# A minibinder against a Bacillus histidine phosphatase family protein

The target is a histidine phosphatase family protein from Bacillus, possibly a single domain of it.

Target sequence: MADFSGRNIDKNQLLETLKKGGYVLYFRHADPAETTGDPGLSNEGIKKSELLKSLFVREKINVLSPVWVSPAKRTKQTAEVIFGTEKIQIDTALYNMDVILKDNPVGDEKDTKVRLIKMLETIPNSEMNTVIIGHHFTFGIENIRIPYLGVVVIRPMGIGEGYEVIANLEL

The binder has 85 residues, with two helices and their connecting loop facing the site.

Starting design: GLTPRERRILARASELRAQAYDASVKLHALNHARPPAVGDESPEQQALKERLDRIGIQYQQIARPLRRTQRKAKRLAEQAARGGQ

Folding the sequences together gives this model.
């Protein structure tokens, strides 16, 4: 599959675009500790998260509150390092992004899919960006590969109007 | 309404999305059971990624007529909602 970010968006152009706001930034959590269960971040993951924090501050990229995370420690800690504890809100739907791909969700999946799609379709307030810290997710047929702390940049079109993946990169 | 060909395109897209869902869920479960170290993917994880690649290629083969059909279906639904049919 060709790279869906195959538009080769220049990183500097993307940063200027993000300063203007209007995007949903779906990050995969940073590098986890190499343990079983629900690990937090490795030392490398923390270091990378601190660098990304510096980037957001330096470039003055505005982030809407809350920053959405899954229940996993690695997503929470990633958000905590970058944005601080007070902005974070857990949404259990983020542990099950795959439900977006299901045409006929059943039971609790219906609410999960509605919440996830709403996050991706909602245009954030002027000059703000929505941030989601989640897990590896291909976005289905997009077949995106997200490295640790990689970002999928999404242009929301409005509730009920869809969304578009416009970039996949490491900032 | 939609033509038989247009309905088949929507059905094929739905089938491909279901296949992508199955592969994605399996890959997700492997990642959550033990998050891999950088570069430490199992053969099973790699096979699921390759399966997703193949599904994407198949979806791309219908991408243009699918987009046209989806726009038409949206217009028809909007017309029905307004009573303009």
């Amino acid at each position: 599959m060709a790279d869906f970010s195959g538009r080769n968006i220049d990183k500097n152009q993307l940063l200027e675009t993000l300063k203007k706001g209007g995007y949903v930034l779906y990050f995969r959590h940073a590098d986890p500790a190499e343990t079983t269960g629900d690990p937090g971040l490795s030392n490398e993951g923390i270091k990378k998260s601190e660098l990304l924090k510096s980037l957001f501050v330096r470039e003055k990229i505005n982030v809407l509150s809350p920053v959405w995370v899954s229940p996993a420690k690695r997503t929470k800690q990633t958000a905590e390092v970058i944005f601080g504890t007070e902005k974070i809100q857990i949404d259990t739907a983020l542990y099950n992004m795959d439900v977006i791909l299901k045409d006929n969700p059943v039971g609790d999946e219906k609410d999960t899919k509605v919440r996830l799609i709403k996050m991706l379709e909602t245009i954030p307030n002027s000059e703000m960006n929505t941030v989601i810290i989640g897990h590896h997710f291909t976005f289905g047929i997009e077949n995106i590969r997200i490295p640790y702390l990689g970002v999928v940049v999404i242009r929301p079109m409005g509730i009920g109007e869809g969304y578009e993946v416009i970039a996949n990169l490491e900032l | 309404g939609l033509t038989p060909r247009e309905r088949r395109i929507l059905a094929r897209a739905s089938e491909l999305r279901a296949q992508a869902y199955d592969a994605s869920v399996k890959l997700h479960a492997l990642n959550h059971a033990r998050p891999p170290a950088v570069g430490d993917e199992s053969p099973e994880q790699q096979a699921l990624k390759e399966r997703l690649d193949r599904i994407g290629i198949q979806y791309q083969q219908i991408a243009r007529p699918l987009r046209r059909t989806q726009r038409k279906a949206k217009r028809l639904a909007e017309q029905a909602a307004r009573g303009g049919q």

The site consists largely of loops. Binder helix 1 lies along target Tyr95 to Asp103, the binder's loop reaches target Tyr148, and helix 2 meets target Ile141, Asn143 and Arg145.

All structures and effects here are computed from a model's predictions, not measured. Each variant mutates the binder and is compared with the working design, the best so far.

## Helix 1 and the loop

What happens with Val25Ile, His32Phe, Ala37Asn and Asp53Pro?

Result: Predicted binding is sharply reduced, and the model cannot place the binder reliably. Phenylalanine cannot reproduce binder His32's hydrogen bonds to target Arg74 and Tyr95. Proline removes binder Asp53's salt bridge to target Arg145 and may distort helix 2. No single mutation can be blamed.

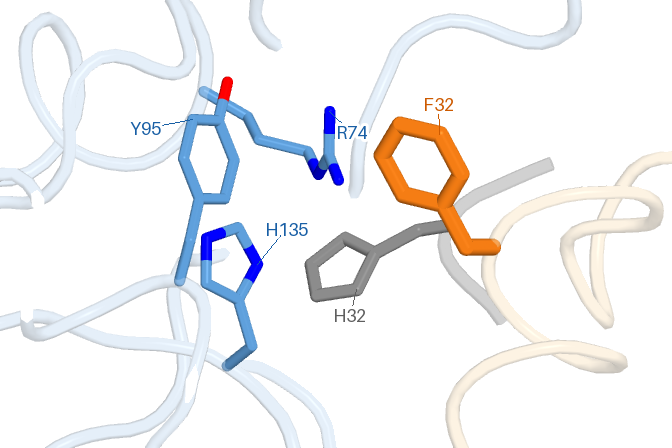
His32Phe near target Arg74, Tyr95 and His135, with the old side chain gray, the new one orange and target residues blue. These views use one predicted model apiece and draw its polar contacts as dashes; a bond that most other predictions lack is treated as absent in the text.

How does Arg34His fare in the loop?

Result: It scores below the working design, with no dependable pose. Binder Arg34 rests against target Thr36, which the shorter histidine may fail to reach.

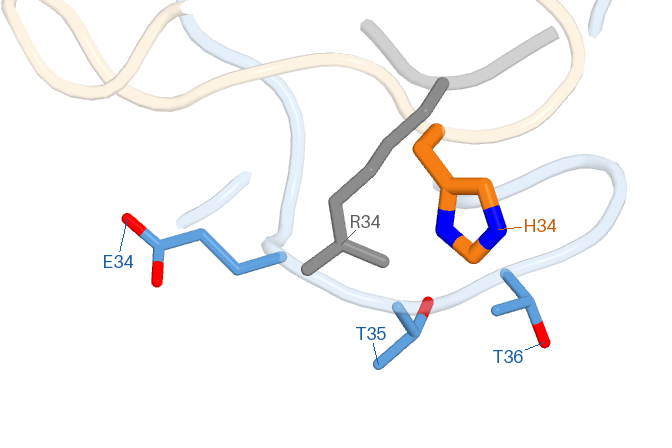
Arg34His near target Glu34, Thr35 and Thr36.

What about Tyr21Phe, Val25Asn, Leu52Gln and Asp53Glu?

Result: The variant is far inferior by the score, and its placement is uncertain. In the working design, binder Tyr21 lies against target Asp98, Leu101 and Lys102, and binder Val25 against target Asp98. Losing the tyrosine hydroxyl or making the valine polar could disturb this patch, though the helix 2 mutations may also contribute.

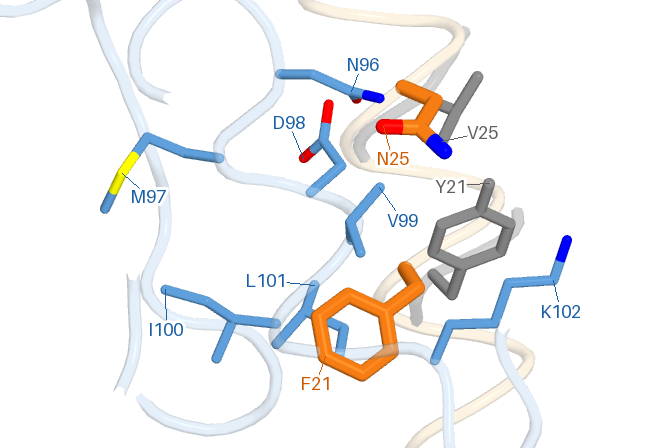
Tyr21Phe and Val25Asn near target Asp98, Leu101 and Lys102, laid onto the earlier pose.

What do Arg17His and Ser24Asn do to helix 1?

Result: Predicted affinity falls steeply, and no clear pose emerges. Binder Arg17 forms a salt bridge with target Asp103, which a mostly neutral histidine is unlikely to keep. Asparagine may also be too large to copy binder Ser24's hydrogen bond to target Asp98.

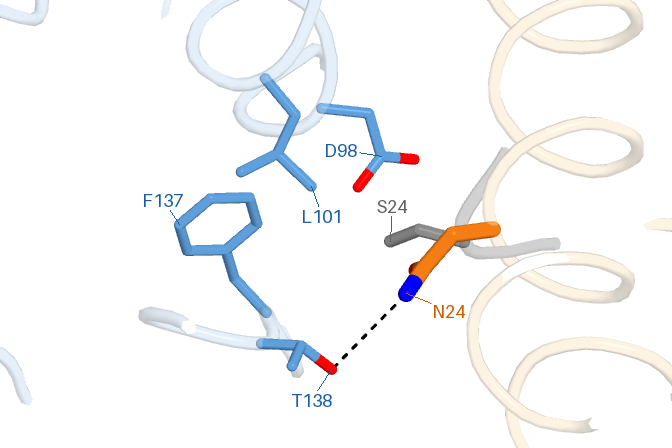
Ser24Asn near target Asp98, Leu101, Phe137 and Thr138.

What follows from Arg5Glu, Asn31His, Pro36Val and Gly56Ser?

Result: Predicted binding is improved, and this becomes the working design. Binder His31 packs against target His136, which asparagine only grazed. The backbone of binder Val36 keeps the hydrogen bond to target Tyr148 and adds one to target Arg28, perhaps because the loop is freer without proline. In helix 2, binder Ser56 hydrogen-bonds to the backbone of target Ile141, which glycine scarcely reached. Binder position 5 makes no lasting contact either way.

The pose also shifts: binder Ala37 gains contact with target Tyr148, and binder Val38 and Glu41 with target Arg145, while binder His32 loses its bond to target Arg74. The credit belongs to the set.

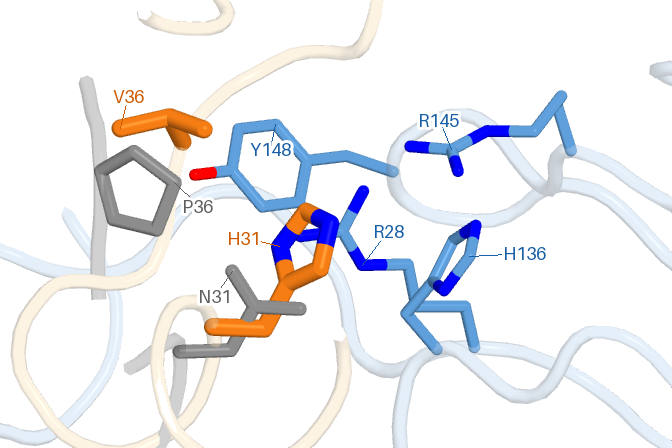
Pro36Val and Asn31His near target Arg28, His136, Arg145 and Tyr148.

What is the effect of His32Tyr?

Result: Predicted binding is essentially unchanged, so histidine stays. Binder His32 hydrogen-bonds to target Tyr95 and packs against it and target His135, whereas tyrosine holds no steady contact. New packing between binder His28 and target Phe137 may compensate.

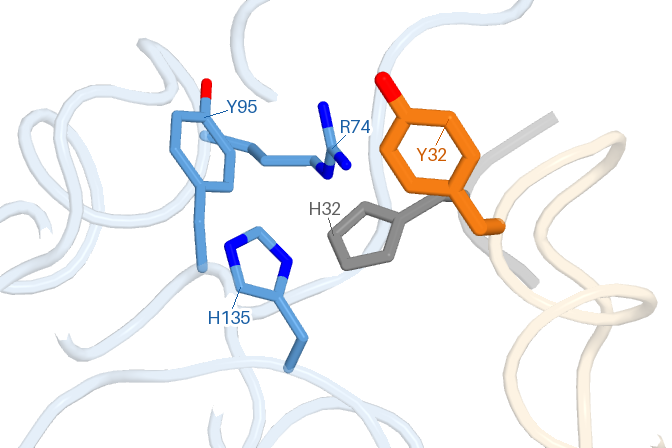
His32Tyr near target Arg74, Tyr95 and His135.

## Helix 2 and its neighbors

How do Tyr21Phe and Asp53Glu fare as a pair?

Result: The pair scores far below the working design and has no reliable pose. Binder Tyr21 loses its hydroxyl beside target Asp98, Leu101 and Lys102, and glutamate lengthens the side chain that hydrogen-bonds to target Asn143. At least one of these conservative changes appears poorly tolerated.

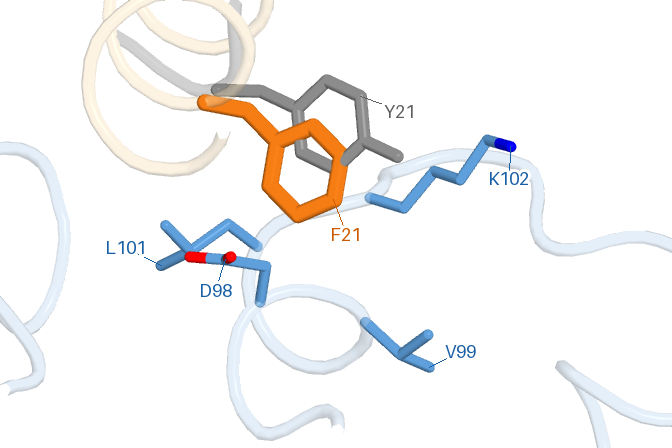
Tyr21Phe near target Asp98, Leu101 and Lys102, laid onto the earlier pose.

What does Lys49Ile do?

Result: Predicted affinity rises, and the mutation is carried forward. Like lysine, binder Ile49 packs against target Arg145 and bonds through its backbone to target Asn143. The likely benefit is keeping that packing without a positive charge beside the arginine. Elsewhere, binder Ala20 gains contact with target Ile141, while binder Glu41 loses its salt bridge to target Arg145.

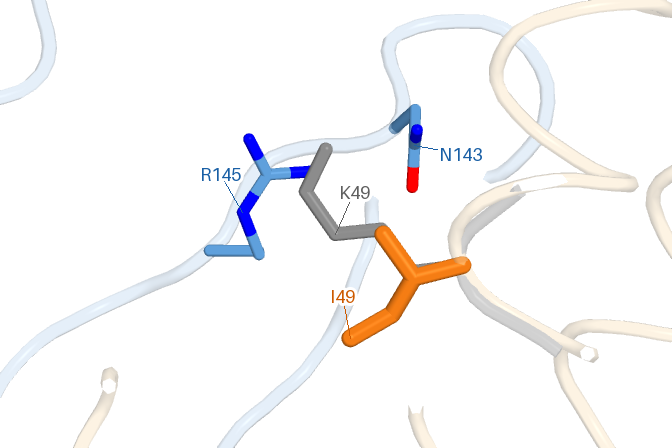
Lys49Ile near target Asn143 and Arg145.

What comes of Ser14Thr, Ala37Lys, Leu52Gln and Ser56Gln?

Result: The variant is predicted to bind much worse, and its pose is unresolved. Binder Ala37 sits against target Tyr148, and binder Ser56 bonds to the backbone of target Ile141, so longer side chains may crowd both spots. Glutamine also makes binder position 52 polar where leucine packs against target Asn143.

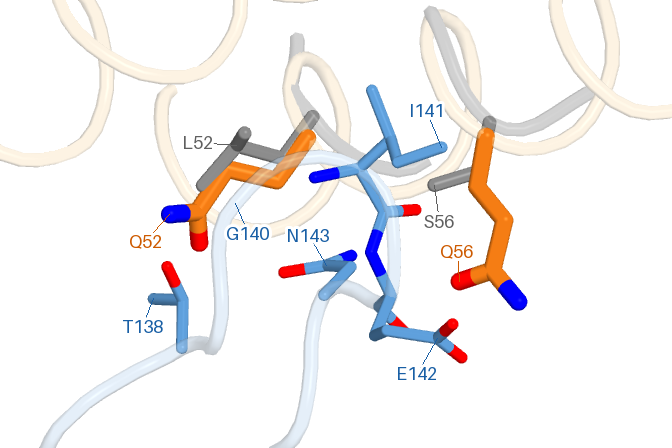
Ser56Gln and Leu52Gln near target Thr138, Ile141 and Asn143, laid onto the earlier pose.

And Pro35Thr with Tyr59Phe?

Result: Predicted binding is greatly reduced, with no trustworthy placement. Binder Pro35 touches target Pro32 and probably stiffens the loop, while binder Tyr59 leans on target Ile141. Either the ring's rigidity or the hydroxyl could matter.

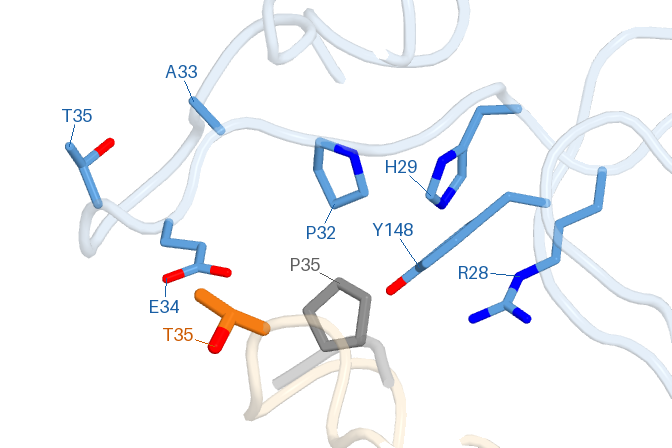
Pro35Thr near target Arg28, Pro32 and Tyr148, laid onto the earlier pose.

What happens with Leu27Pro, Pro35Gly, Glu41Lys and Leu52Val?

Result: This set is far inferior by the score and yields no settled pose. Binder Leu27 and Glu41 hardly contact the target, but proline could break helix 1, and lysine brings positive charge near target Arg145. Glycine may also loosen the loop at target Pro32.

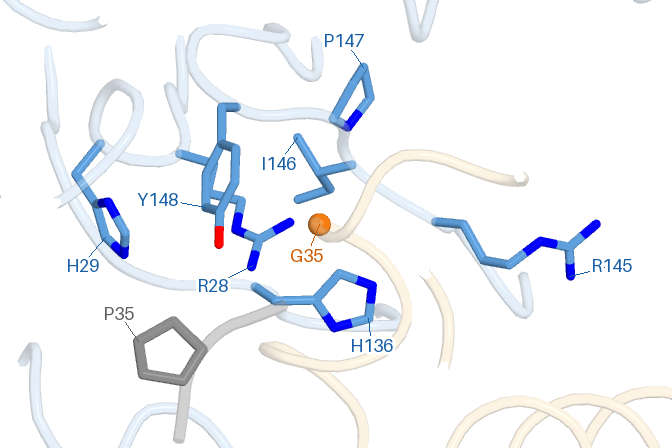
Pro35Gly near target Arg28, Pro147 and Tyr148, laid onto the earlier pose.

## The center and flanks of the interface

How does His32Ser compare?

Result: It is predicted to bind worse. Serine loses the histidine's packing against target Tyr95 and His135 and its bond to the Tyr95 backbone. Binder His28 picks up that bond, but binder Lys74 loses its salt bridge to target Glu161. Tyrosine also gives up the histidine's contacts, without penalty, so contacts alone do not explain the difference; bulk may help here.

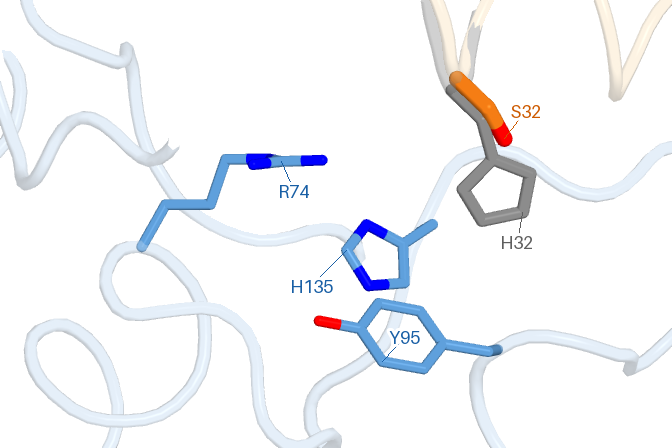
His32Ser near target Arg74, Tyr95 and His135.

What about His32Arg, Pro35Gly, Leu52Arg and Tyr59Phe?

Result: Predicted affinity falls sharply, and the binder's position is uncertain. The new arginines replace residues packed against target Tyr95 and Asn143, and could be repelled by target Arg74 and Arg145. The other two mutations blur the cause.

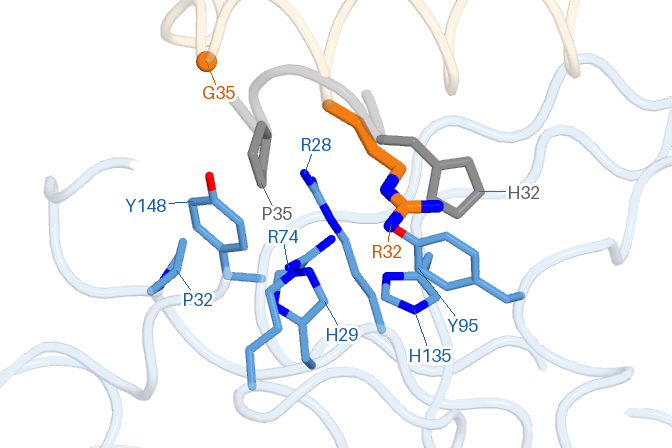
His32Arg and Pro35Gly near target Pro32, Arg74, Tyr95 and His135, laid onto the earlier pose.

What do Tyr21Arg, Ser24Ile, Glu41Met and Tyr59Arg do?

Result: They score far below the working design, without a credible pose. Flexible, charged side chains replace the binder's rings at target Leu101 and Ile141, probably a poor match for these nonpolar residues. Isoleucine also cannot make the hydrogen bond that binder Ser24 now forms with target Thr138.

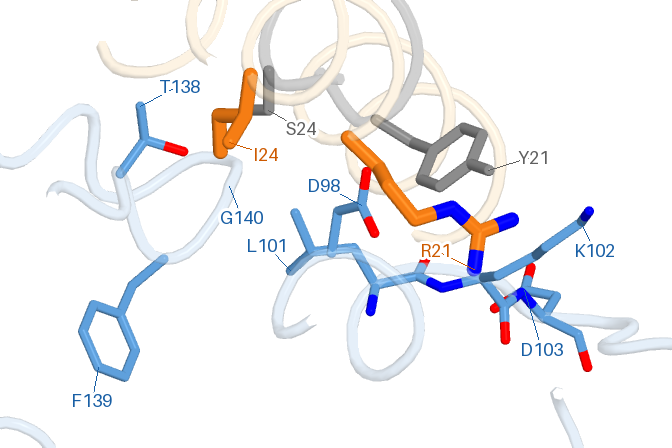
Tyr21Arg and Ser24Ile near target Asp98, Leu101, Lys102 and Thr138, laid onto the earlier pose.

How do Glu50Arg and Leu52Ile fare in helix 2?

Result: The pair is superior by the score and joins the working design. Binder Ile52 packs against target Asn143 as leucine does, and binder position 50 has no stable contact before or after. The contacts do not explain the gain.

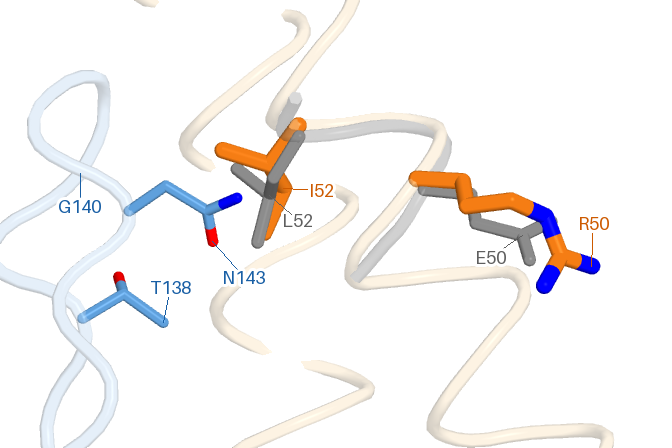
Leu52Ile and Glu50Arg, with target Thr138, Gly140 and Asn143.

What is the effect of Arg17Lys and Ile52Gln?

Result: Predicted binding is much reduced, and the pose is undetermined. Lysine keeps the charge but may not reproduce binder Arg17's salt bridge with target Asp103. Glutamine replaces nonpolar packing against target Asn143. Every variant with binder Gln52 scores poorly, though it never appears alone.

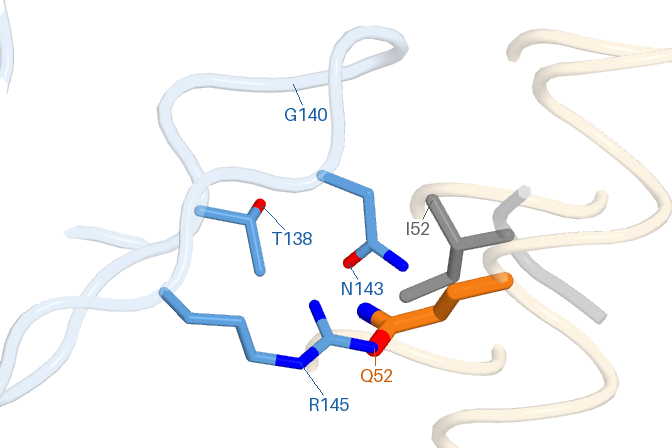
Ile52Gln near target Thr138, Gly140, Asn143 and Arg145.

What follows from Ala20Phe and His28Met?

Result: The variant is predicted to bind far worse. Binder Met28 packs against target Asp98 and Phe137 but loses the histidine's hydrogen bonds to target Asp98 and Thr138. Binder Phe20 touches target Gly140 as well as Ile141, while binder Ser14 and Ser24 lose their bonds to target Asp103 and Thr138. The added packing apparently cannot replace this polar network.

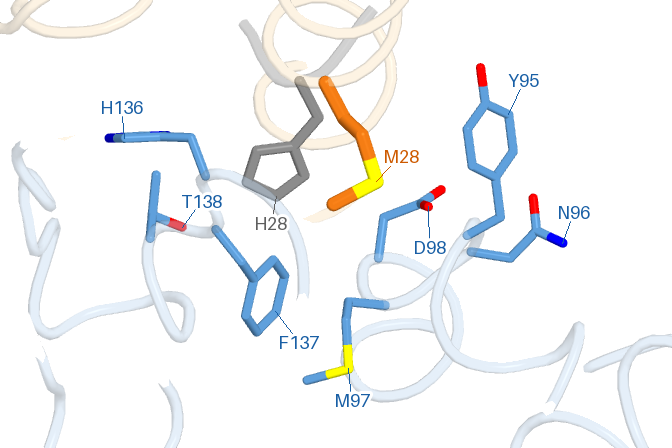
His28Met near target Asp98, Phe137 and Thr138.

What happens with His28Phe, His31Arg, Pro35Val and Glu41Asp?

Result: Predicted affinity falls a long way, and no firm pose is found. Phenylalanine cannot supply binder His28's hydrogen bonds either. Binder His31 now bonds to target Arg28, which could repel an arginine, and the loop again loses its proline.

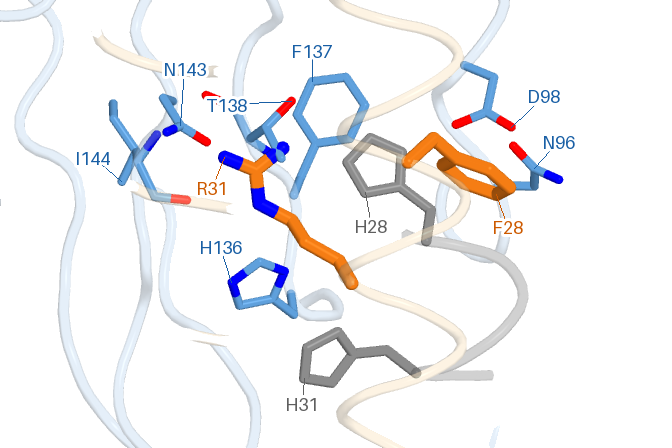
His28Phe and His31Arg near target Asp98, His136, Phe137 and Thr138, laid onto the earlier pose.

## What the target wants

The best design carries Arg5Glu, Asn31His, Pro36Val, Lys49Ile, Glu50Arg, Leu52Ile and Gly56Ser. It scores far above the start, and its interface is predicted with confidence.

Final design: GLTPEERRILARASELRAQAYDASVKLHALHHARPVAVGDESPEQQALIRRIDRISIQYQQIARPLRRTQRKAKRLAEQAARGGQ

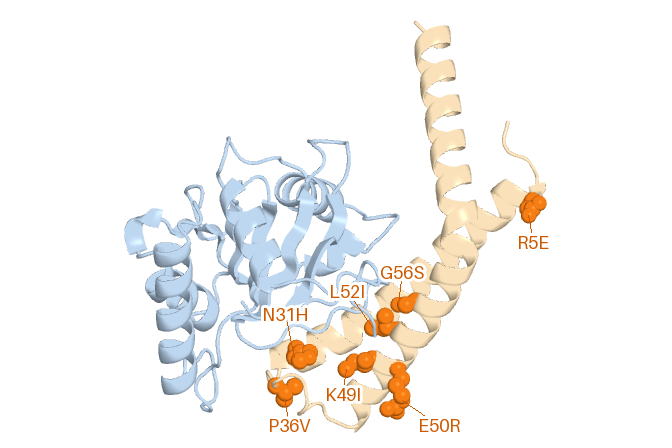
The final complex, with the target pale blue, the binder pale orange and side chains that differ from the start as orange spheres.

On helix 1, the predictions favor hydrogen-bonding side chains at the center: binder Ser24 and His28 for target Thr138 and Asp98, and binder His31 for target Arg28. Binder Arg17 supplies positive charge for target Asp103, and binder Tyr21 a ring for target Leu101. Binder position 32 does better with histidine or tyrosine than with serine.

In the loop, they favor keeping binder Arg34 and Pro35, with Val36 offering its backbone to target Arg28 and Tyr148. On helix 2, they favor nonpolar binder residues at 49 and 52, short polar ones at 53 and 56 for target Asn143 and Ile141, and tyrosine at 59.

The predictions argue against positive charge directly beside the target's arginines, prolines within the helices, and trading central hydrogen bonds for bulk. Most of these preferences rest on combined mutations, so only those at binder positions 32, 34 and 49 are shown in isolation.